Client: My target is a DUF306 domain-containing protein from Brevibacterium: MTQEIIGRWAAEENERAFLEFSEDGSLRGSDGANNLVTSWSTEPEGFIIKSAMMTLMAAPGMLTWVPKARRVEPDGDRLQLFDAAGNHLGDLHRQPPGTTHKLGGR

My starting design is a 90-residue minibinder: MSKMLKLLDQFRKLGGLVFQKPLEPHELDKGKVILAVTEDADDKDDATIDDAISLVEDQIEYAEEEGYSPNYIRALRTAYNYLLKIKAAQ

Predicted starting complex, target first:
């Protein structure tokens, strides 16, 4: 079910790097330094993320693999991110409901 | 040409920078305005001008809170104004 991925998922290495899936198909996020916006959909091959528009600044702690995500796979409180070629990029972890960060322009 | 690519082209024509990889802080401090698209943008993108405005507006709030350089914040405000100009022209 699409409800499985709804909400915010953040990286353990840097909680300011995150993806947030909304029920309306919108997706916003951050690599820890730059905001991104795009959309997502449920397809036969899984949960798919489209190309994103983002700002571009290099900063310490940024996770450059986050904006490369094109398919995600939930496993409980873990979200696995994959690029367009199917390579595993890294994992994010579910944030509890009601957790809000200013990172990515809430 | 996708809607996202047309938007980025209009942004570039106003004097904005459009890149597909992160820039170092010294590149940002030249007062240029920066947006990017991830590497596989095509005709299936549905990003809108309002999405772009929200992205930059949110980035300004984040940059001010985190204490980023005044030149970076100025570049973001310039990007915001360019996007408003593009929206007004629709």
């Amino acid at each position: 079910m699409t409800q499985e991925i709804i909400g915010r998922w953040a990286a353990e290495e840097n909680e300011r790097a995150f993806l947030e899936f909304s029920e309306d198909g919108s997706l916003r996020g951050s690599d820890g330094a730059n905001n991104l916006v795009t959309s997502w959909s449920t397809e036969p091959e899984g949960f798919i993320i489209k190309s994103a528009m983002m700002t571009l600044m290099a900063a310490p702690g940024m996770l450059t693999w986050v904006p490369k995500a094109r398919r995600v796979e939930p496993d409980g409180d873990r979200l696995q991110l994959f690029d367009a070629a199917g390579n595993h990029l890294g994992d994010l972890h579910r944030q509890p409901p009601g957790t809000t960060h200013k990172l990515g322009g809430r | 040409m996708s809607k996202m690519l047309k938007l980025l082209d209009q942004f570039r024509k106003l004097g904005g920078l459009v890149f597909q990889k992160p820039l170092e802080p010294h590149e940002l401090d030249k007062g240029k305005v920066i947006l990017a698209v991830t590497e596989d943008a095509d005709d299936k993108d549905d990003a809108t001008i309002d999405d772009a405005i929200s992205l930059v507006e949110d980035q300004i709030e984040y940059a001010e809170e985190e204490g980023y350089s005044p030149n970076y914040i100025r570049a973001l405000r310039t990007a915001y104004n360019y996007l408003l100009k593009i929206k007004a022209a629709q």

How does it sit on the target?

Consultant: The predictions give it no reliable placement, so its contacts are unknown. All the structures and effects here come from computational assessment of the interface, not from experiment. We compare each mutant with the baseline, the best design so far, and every substitution is in the binder.

Client: Take D45E in a loop and D58S in helix 3. Does the pair weaken the interaction with the target?

Consultant: Yes, it is predicted to. One acidic side chain lengthens and another gives way to a small neutral one, but with no dependable pose I can blame neither.

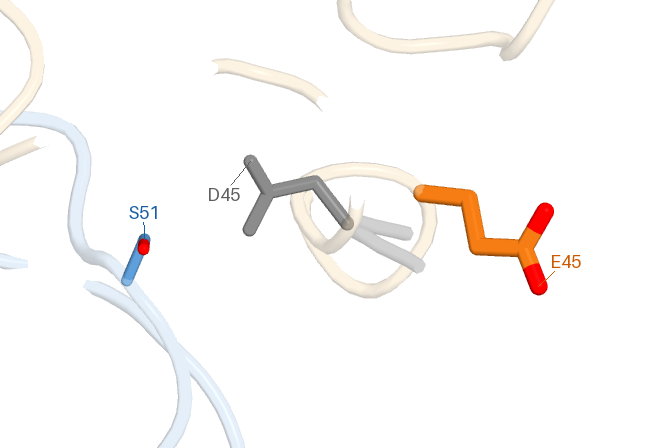
D45E is shown with target S51, with the old side chain gray, the new one orange and the target's residues blue. Only one of the repeated predictions is pictured each time, with dashes for its possible hydrogen bonds; a bond that most other predictions lack is treated as absent in the text.

Client: In which direction does M4L, in helix 1, push binding?

Consultant: Nowhere; predicted binding stays about level, and the pose remains uncertain. Leucine keeps the position hydrophobic and suits a helix.

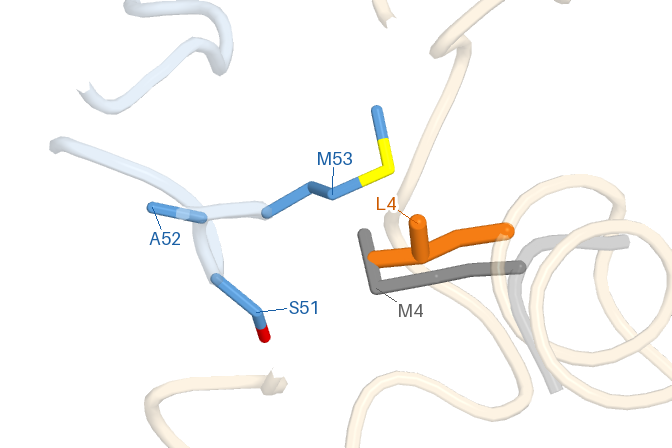
M4L is shown with target S51, A52 and M53.

Client: After D58G alone, how well does this binder bind?

Consultant: Probably about as well as before, by the predictions, and still without a settled pose. Glycine removes the charge and usually loosens a helix, so this aspartate seems to add little to the starting design.

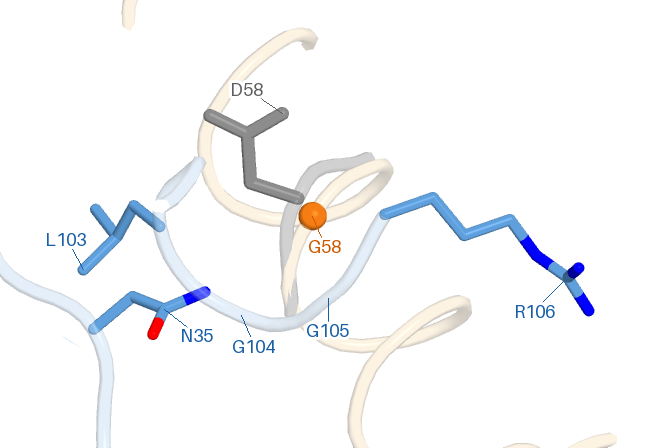
D58G is shown with target N35 and L103 through R106.

Client: Should I expect L55W, in helix 3, to leave binding intact, or change it?

Consultant: Expect a change for the worse. Tryptophan may be too bulky for the space leucine fills, though there is no trustworthy pose to confirm that.

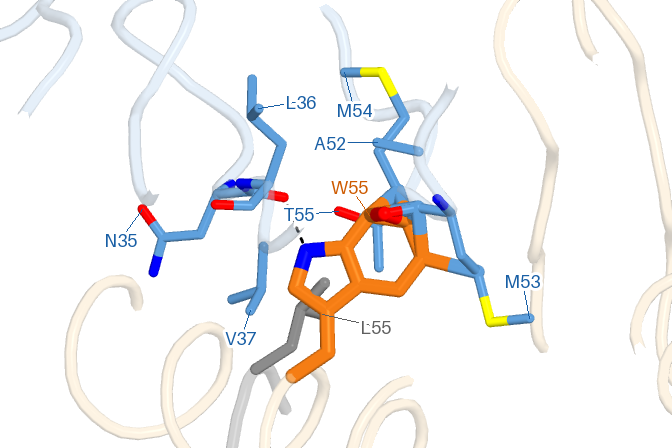
L55W is shown with target N35 through V37 and A52 through T55.

Client: Is T38E, in a binder loop, likely to be harmful to binding?

Consultant: Yes, it is predicted to be harmful. A short hydroxyl-bearing side chain becomes long and charged, which may fit poorly, but the binder's placement stays unresolved.

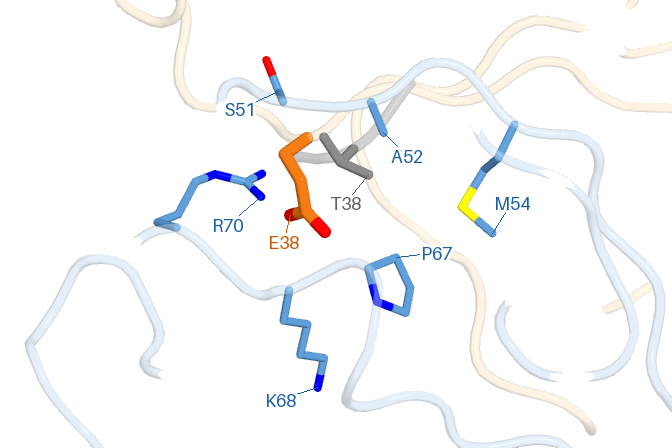
T38E is shown with target A52, M54, P67 and R70.

Client: Does M4T weaken the interaction?

Consultant: No, the computed interaction is essentially unaffected, again without a firm pose. With both leucine and the smaller, polar threonine tolerated, position 4 looks undemanding in this design.

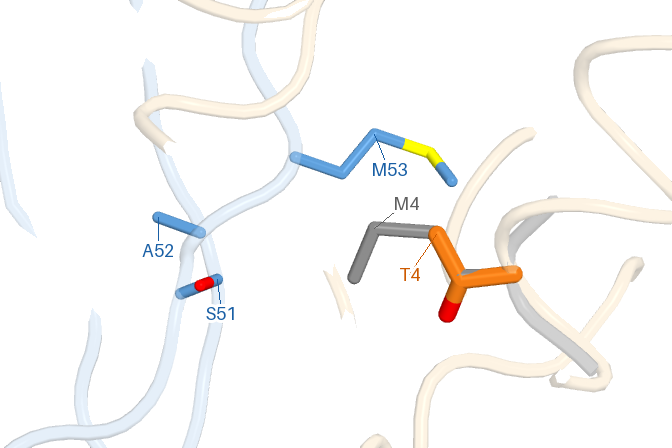
M4T is shown with target S51, A52 and M53.

Client: In which direction do A36I in strand 2 and E65D in helix 3 together push binding?

Consultant: Downward, in the prediction. Isoleucine adds bulk, and aspartate suits a helix less than glutamate does, but no reliable contacts explain the loss.

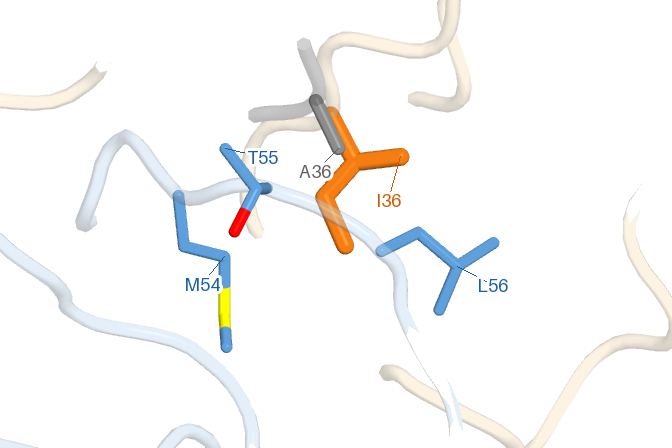
A36I is shown with target M54, T55 and L56.

Client: After A36I with the loop substitution D46Y instead, how well does it bind?

Consultant: Predicted binding is about the same as before, although this mutant does adopt a definite pose. Binder I36 makes a backbone hydrogen bond with target M54 and rests against M54 and L56. Binder Y46 lies against target T38, K50, S51 and A52, and its backbone bonds to target S39. Plausible contacts need not mean a better design, and neither substitution is kept.

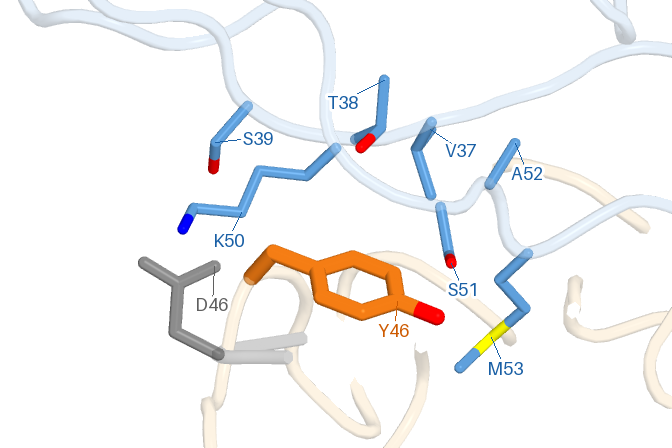
D46Y is shown with target T38, S39 and K50 through A52.

Client: Should I expect L35V, in strand 2, to leave binding intact, or change it?

Consultant: Expect it to change for the worse. Valine generally suits strands but has less reach than leucine. Lost packing is only a guess, since the pose is uncertain.

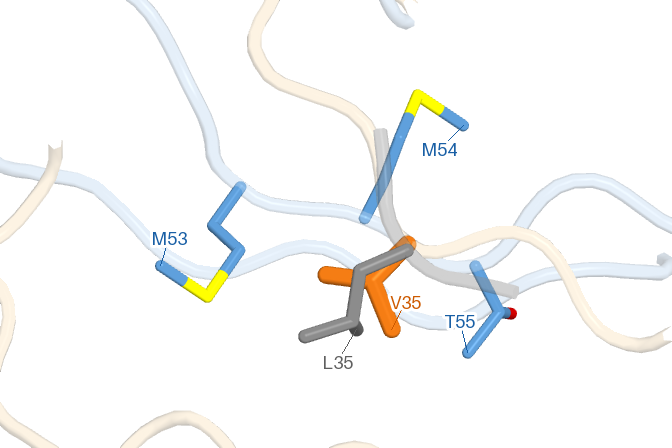
L35V is shown with target M53, M54 and T55.

Client: Is I34L, next door, likely to be harmful?

Consultant: No, it is predicted to be neutral. The binder still lacks a clear placement, and the substitution preserves size and hydrophobicity while moving the side chain's branch point.

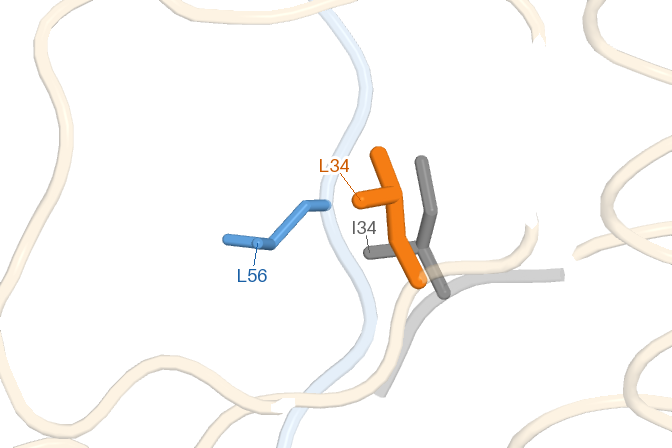
I34L is shown with target L56.

Client: Do M4W in helix 1 and A41L in a loop together weaken the interaction?

Consultant: Yes, the modelled interaction weakens. Both add hydrophobic bulk, but neither is tested alone, and there is no credible pose to explain the result.

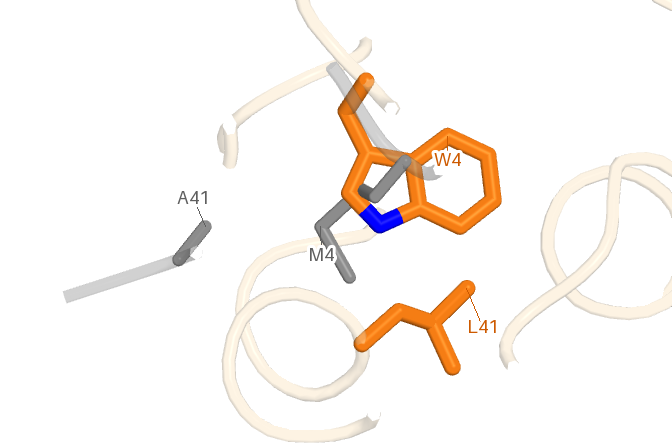
M4W and A41L are shown with the old binder laid onto the new pose and no target residue near enough to draw.

Client: In which direction does E65A, in helix 3, push binding?

Consultant: Computed binding stays put, and the pose stays undefined. Alanine suits a helix, and the charge appears dispensable here. The starting design is still the baseline.

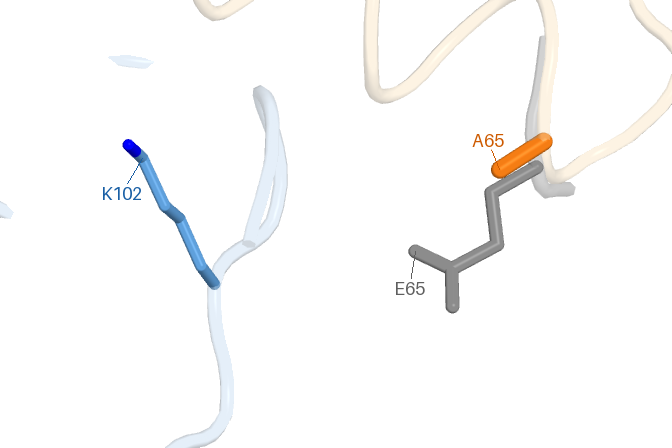
E65A is shown with target K102.

Client: Binder K44 is in a loop, with no contacts we can assign. After K44N, how well does this binder bind?

Consultant: Far better than before, according to the predictions, and it takes up a well-defined pose. N44 hydrogen-bonds to target T38 and the backbone of target S51, and leans against target K50. I infer that a short neutral amide fits these polar partners, whereas lysine would bring a long, positive side chain close to another lysine. This mutant becomes the baseline.

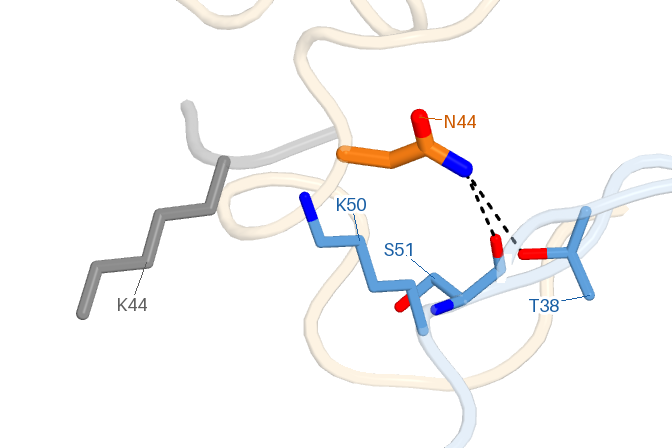
K44N is shown with target T38, K50 and S51.

Client: In that baseline, binder D58 forms a salt bridge with target R106. Should I expect D58W to leave binding intact, or change it?

Consultant: Expect a change for the better. The tryptophan spreads across target F18, R28, G29, N35, V37, L103 and G104, and covering that surface may outweigh the lost salt bridge. Elsewhere, binder D46 shifts its packing from target S39 to K50, binder M4 leaves target S51, and binder I34 loses its backbone hydrogen bond with target L56. D58W joins K44N in the baseline.

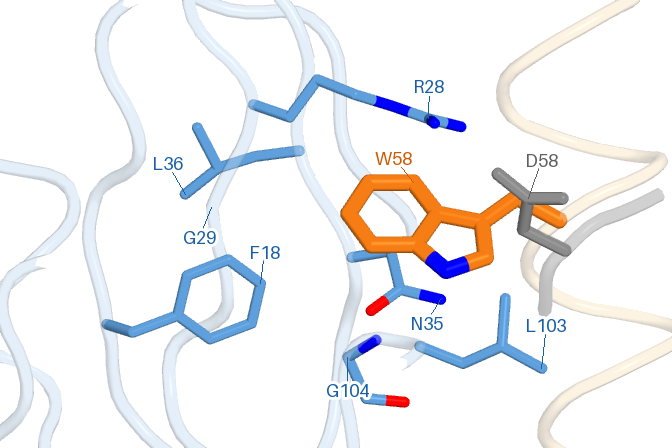
D58W is shown with target F18, R28, G29, N35, L103 and G104.

Client: Binder L7, in helix 1, only grazes target M53, and binder V37, in strand 2, hardly reaches target A52. Are L7I and V37P together likely to be harmful?

Consultant: No, they are predicted to be beneficial. Both new residues remain at the fringe of the same partners. However, binder M4, L8 and P22 gain contacts with target S51, M53 and M57, respectively. Meanwhile, binder D40 loses a backbone hydrogen bond to target S51, and binder D46 and Y62 lose packing against target K50 and G104. The benefit may come indirectly from how the binder sits, and I cannot credit either substitution alone. Both are carried forward.

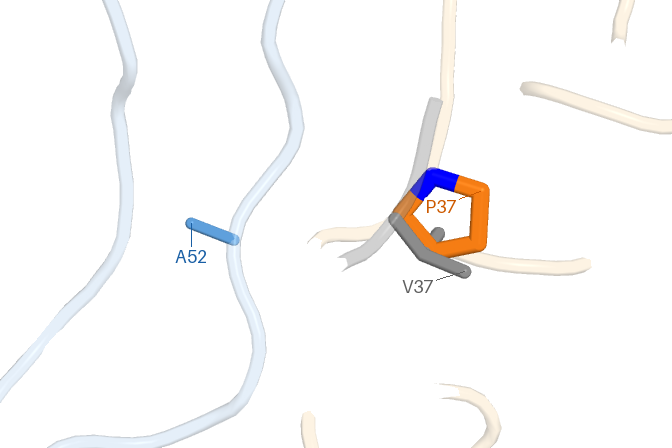
V37P is shown with target A52.

Client: Binder T38 hydrogen-bonds to the backbone of target A52 through both its own backbone and its side chain, and nestles against target A52, M54 and P67. Does T38V weaken the interaction?

Consultant: Yes, it weakens the predicted interaction. Valine keeps the packing and backbone pairing, and its backbone also bonds to target R70, but the side-chain bond is gone. Binder D40 and D46 regain their contacts with target S51 and K50, while binder L35 and E39 lose packing against target T55 and R70. Since valine is nearly threonine's shape, the missing hydroxyl is the likely cause, which also fits T38E. The baseline keeps threonine.

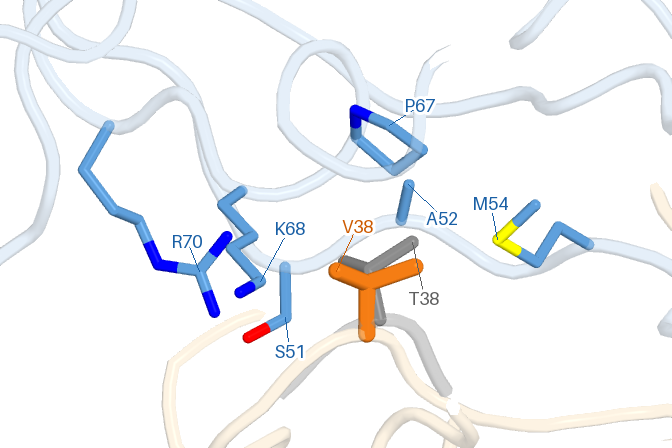
T38V is shown with target A52, M54, P67 and R70.

Client: Binder D46 hydrogen-bonds to target S39 and forms a salt bridge with target K50. Binder Q59, in helix 3, bonds to the backbones of target A33 and N35 and the side chains of target N35 and T55. In which direction do D46I and Q59V push binding?

Consultant: Sharply downward, in the prediction. I46 merely rests against target K50, and V59 against target N35. Binder D43 also loses its contact with target K50 and its hydrogen bonds to target S51. Hydrocarbon side chains cannot replace those polar links, which probably explains the drop, though each substitution's share is unknown. Neither is kept.

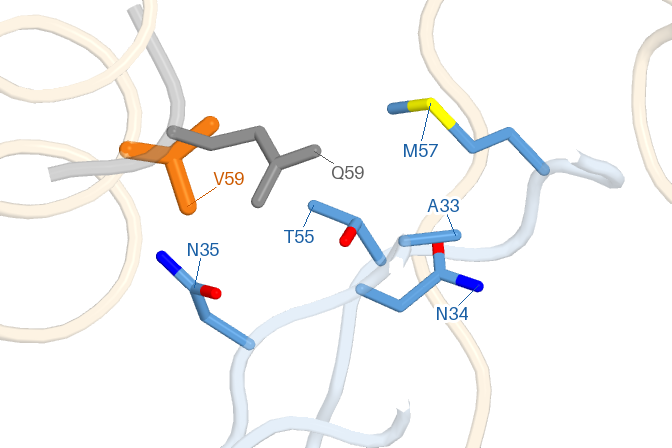
Q59V is shown with target A33, N34, N35, T55 and M57.

Client: Binder W58 now covers target F18, R28, G29, N35, V37 and G104. After W58D, how well does this binder bind?

Consultant: Probably better than before, the predictions say. The restored aspartate forms a salt bridge with target R28, rather than its earlier partner R106, and touches target N35. Binder E39 trades its salt bridge and packing with target R70 for a backbone hydrogen bond.

Opposite substitutions have thus each improved their own baseline. L7I and V37P arrive in between and may position aspartate more favorably, but the contacts do not fully explain the reversal. This mutant becomes the baseline.

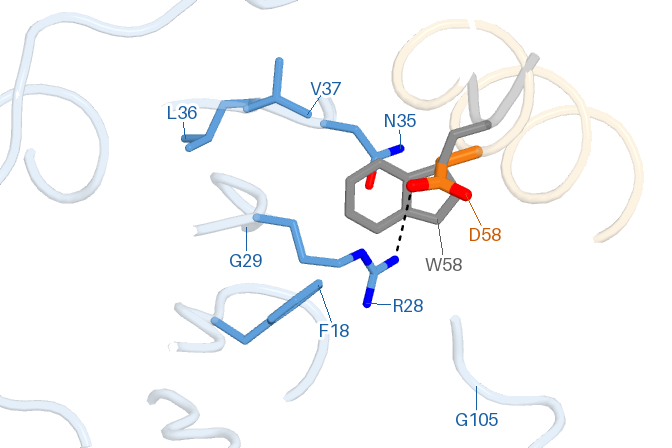
W58D is shown with target F18, R28, G29, N35 and V37.

Client: Binder L23, in a loop, makes backbone hydrogen bonds with target L56 and A58 and lies against target M57. Should I expect L23V to leave binding intact, or change it?

Consultant: Expect a change for the worse. Of those contacts, valine keeps only the bond with target A58. Binder P22 also loses touch with target L56, although binder Y62 gains contact with target R16. A shorter side chain, branched close to the backbone, may both miss the methionine and disturb the loop's pairing. Leucine stays.

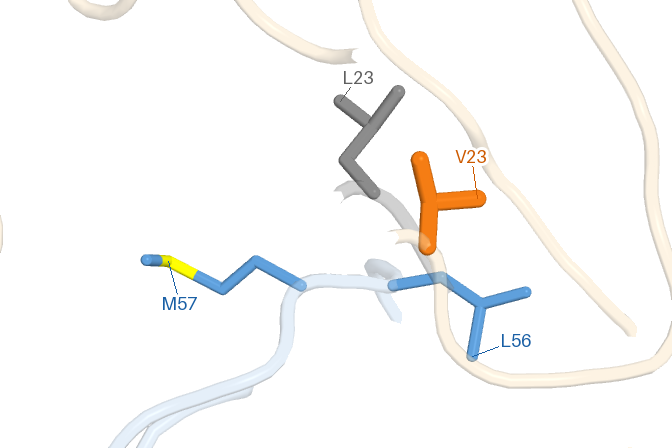
L23V is shown with target L56 and M57.

Client: Which design is best overall?

Consultant: The one carrying L7I, V37P and K44N, with aspartate back at position 58: MSKMLKILDQFRKLGGLVFQKPLEPHELDKGKVILAPTEDADDNDDATIDDAISLVEDQIEYAEEEGYSPNYIRALRTAYNYLLKIKAAQ

It has a confidently modelled interface and is predicted to bind far better than the start.

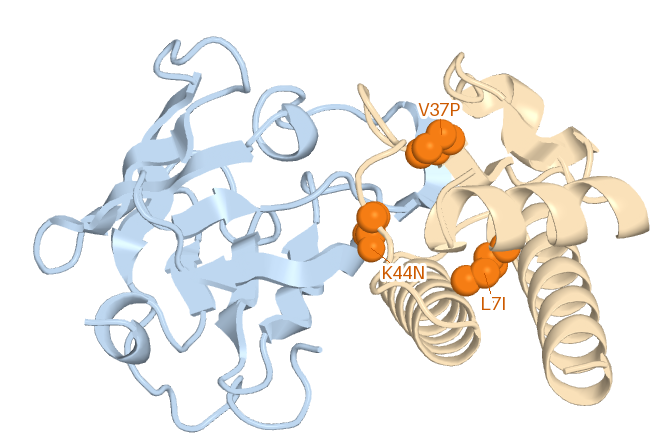
The whole final complex is shown with the target pale blue, the binder pale orange and the side chains that differ from the start as orange spheres.

Client: So what does this target want from a binder?

Consultant: The predictions favor backbone pairing along the target's A52 to A58 stretch. Binder L23, I34, A36 and T38 supply it, with leucine preferred to valine at 23 and threonine's hydroxyl apparently useful at 38. Nonpolar packing surrounds that pairing: binder M4, L8, A52 and L55 meet target M53, while binder P22, L23, L28, Y68 and Y72 gather around target M57. Many of those positions are not varied here, so their roles rest on the model alone.

Beside that stretch, the predictions favor well-matched polar side chains. The clearest case is asparagine at binder 44, flanked by D43 and D46, facing target T38, S39, K50 and S51. On helix 3, the amide of binder Q59 reaches target A33, N35 and T55, while binder D58 and E66 pair with target R28 and R16. The preference at 58 depends on context, with aspartate ahead of tryptophan once I7 and P37 are present.

They disfavor lysine at binder 44, valine or glutamate at 38, and replacing the polar residues at 46 and 59 together with hydrophobic ones. On weaker evidence, from mutants without a reliable pose, they also favor keeping leucine at binder 35 and 55, rather than shortening the first to valine or enlarging the second to tryptophan.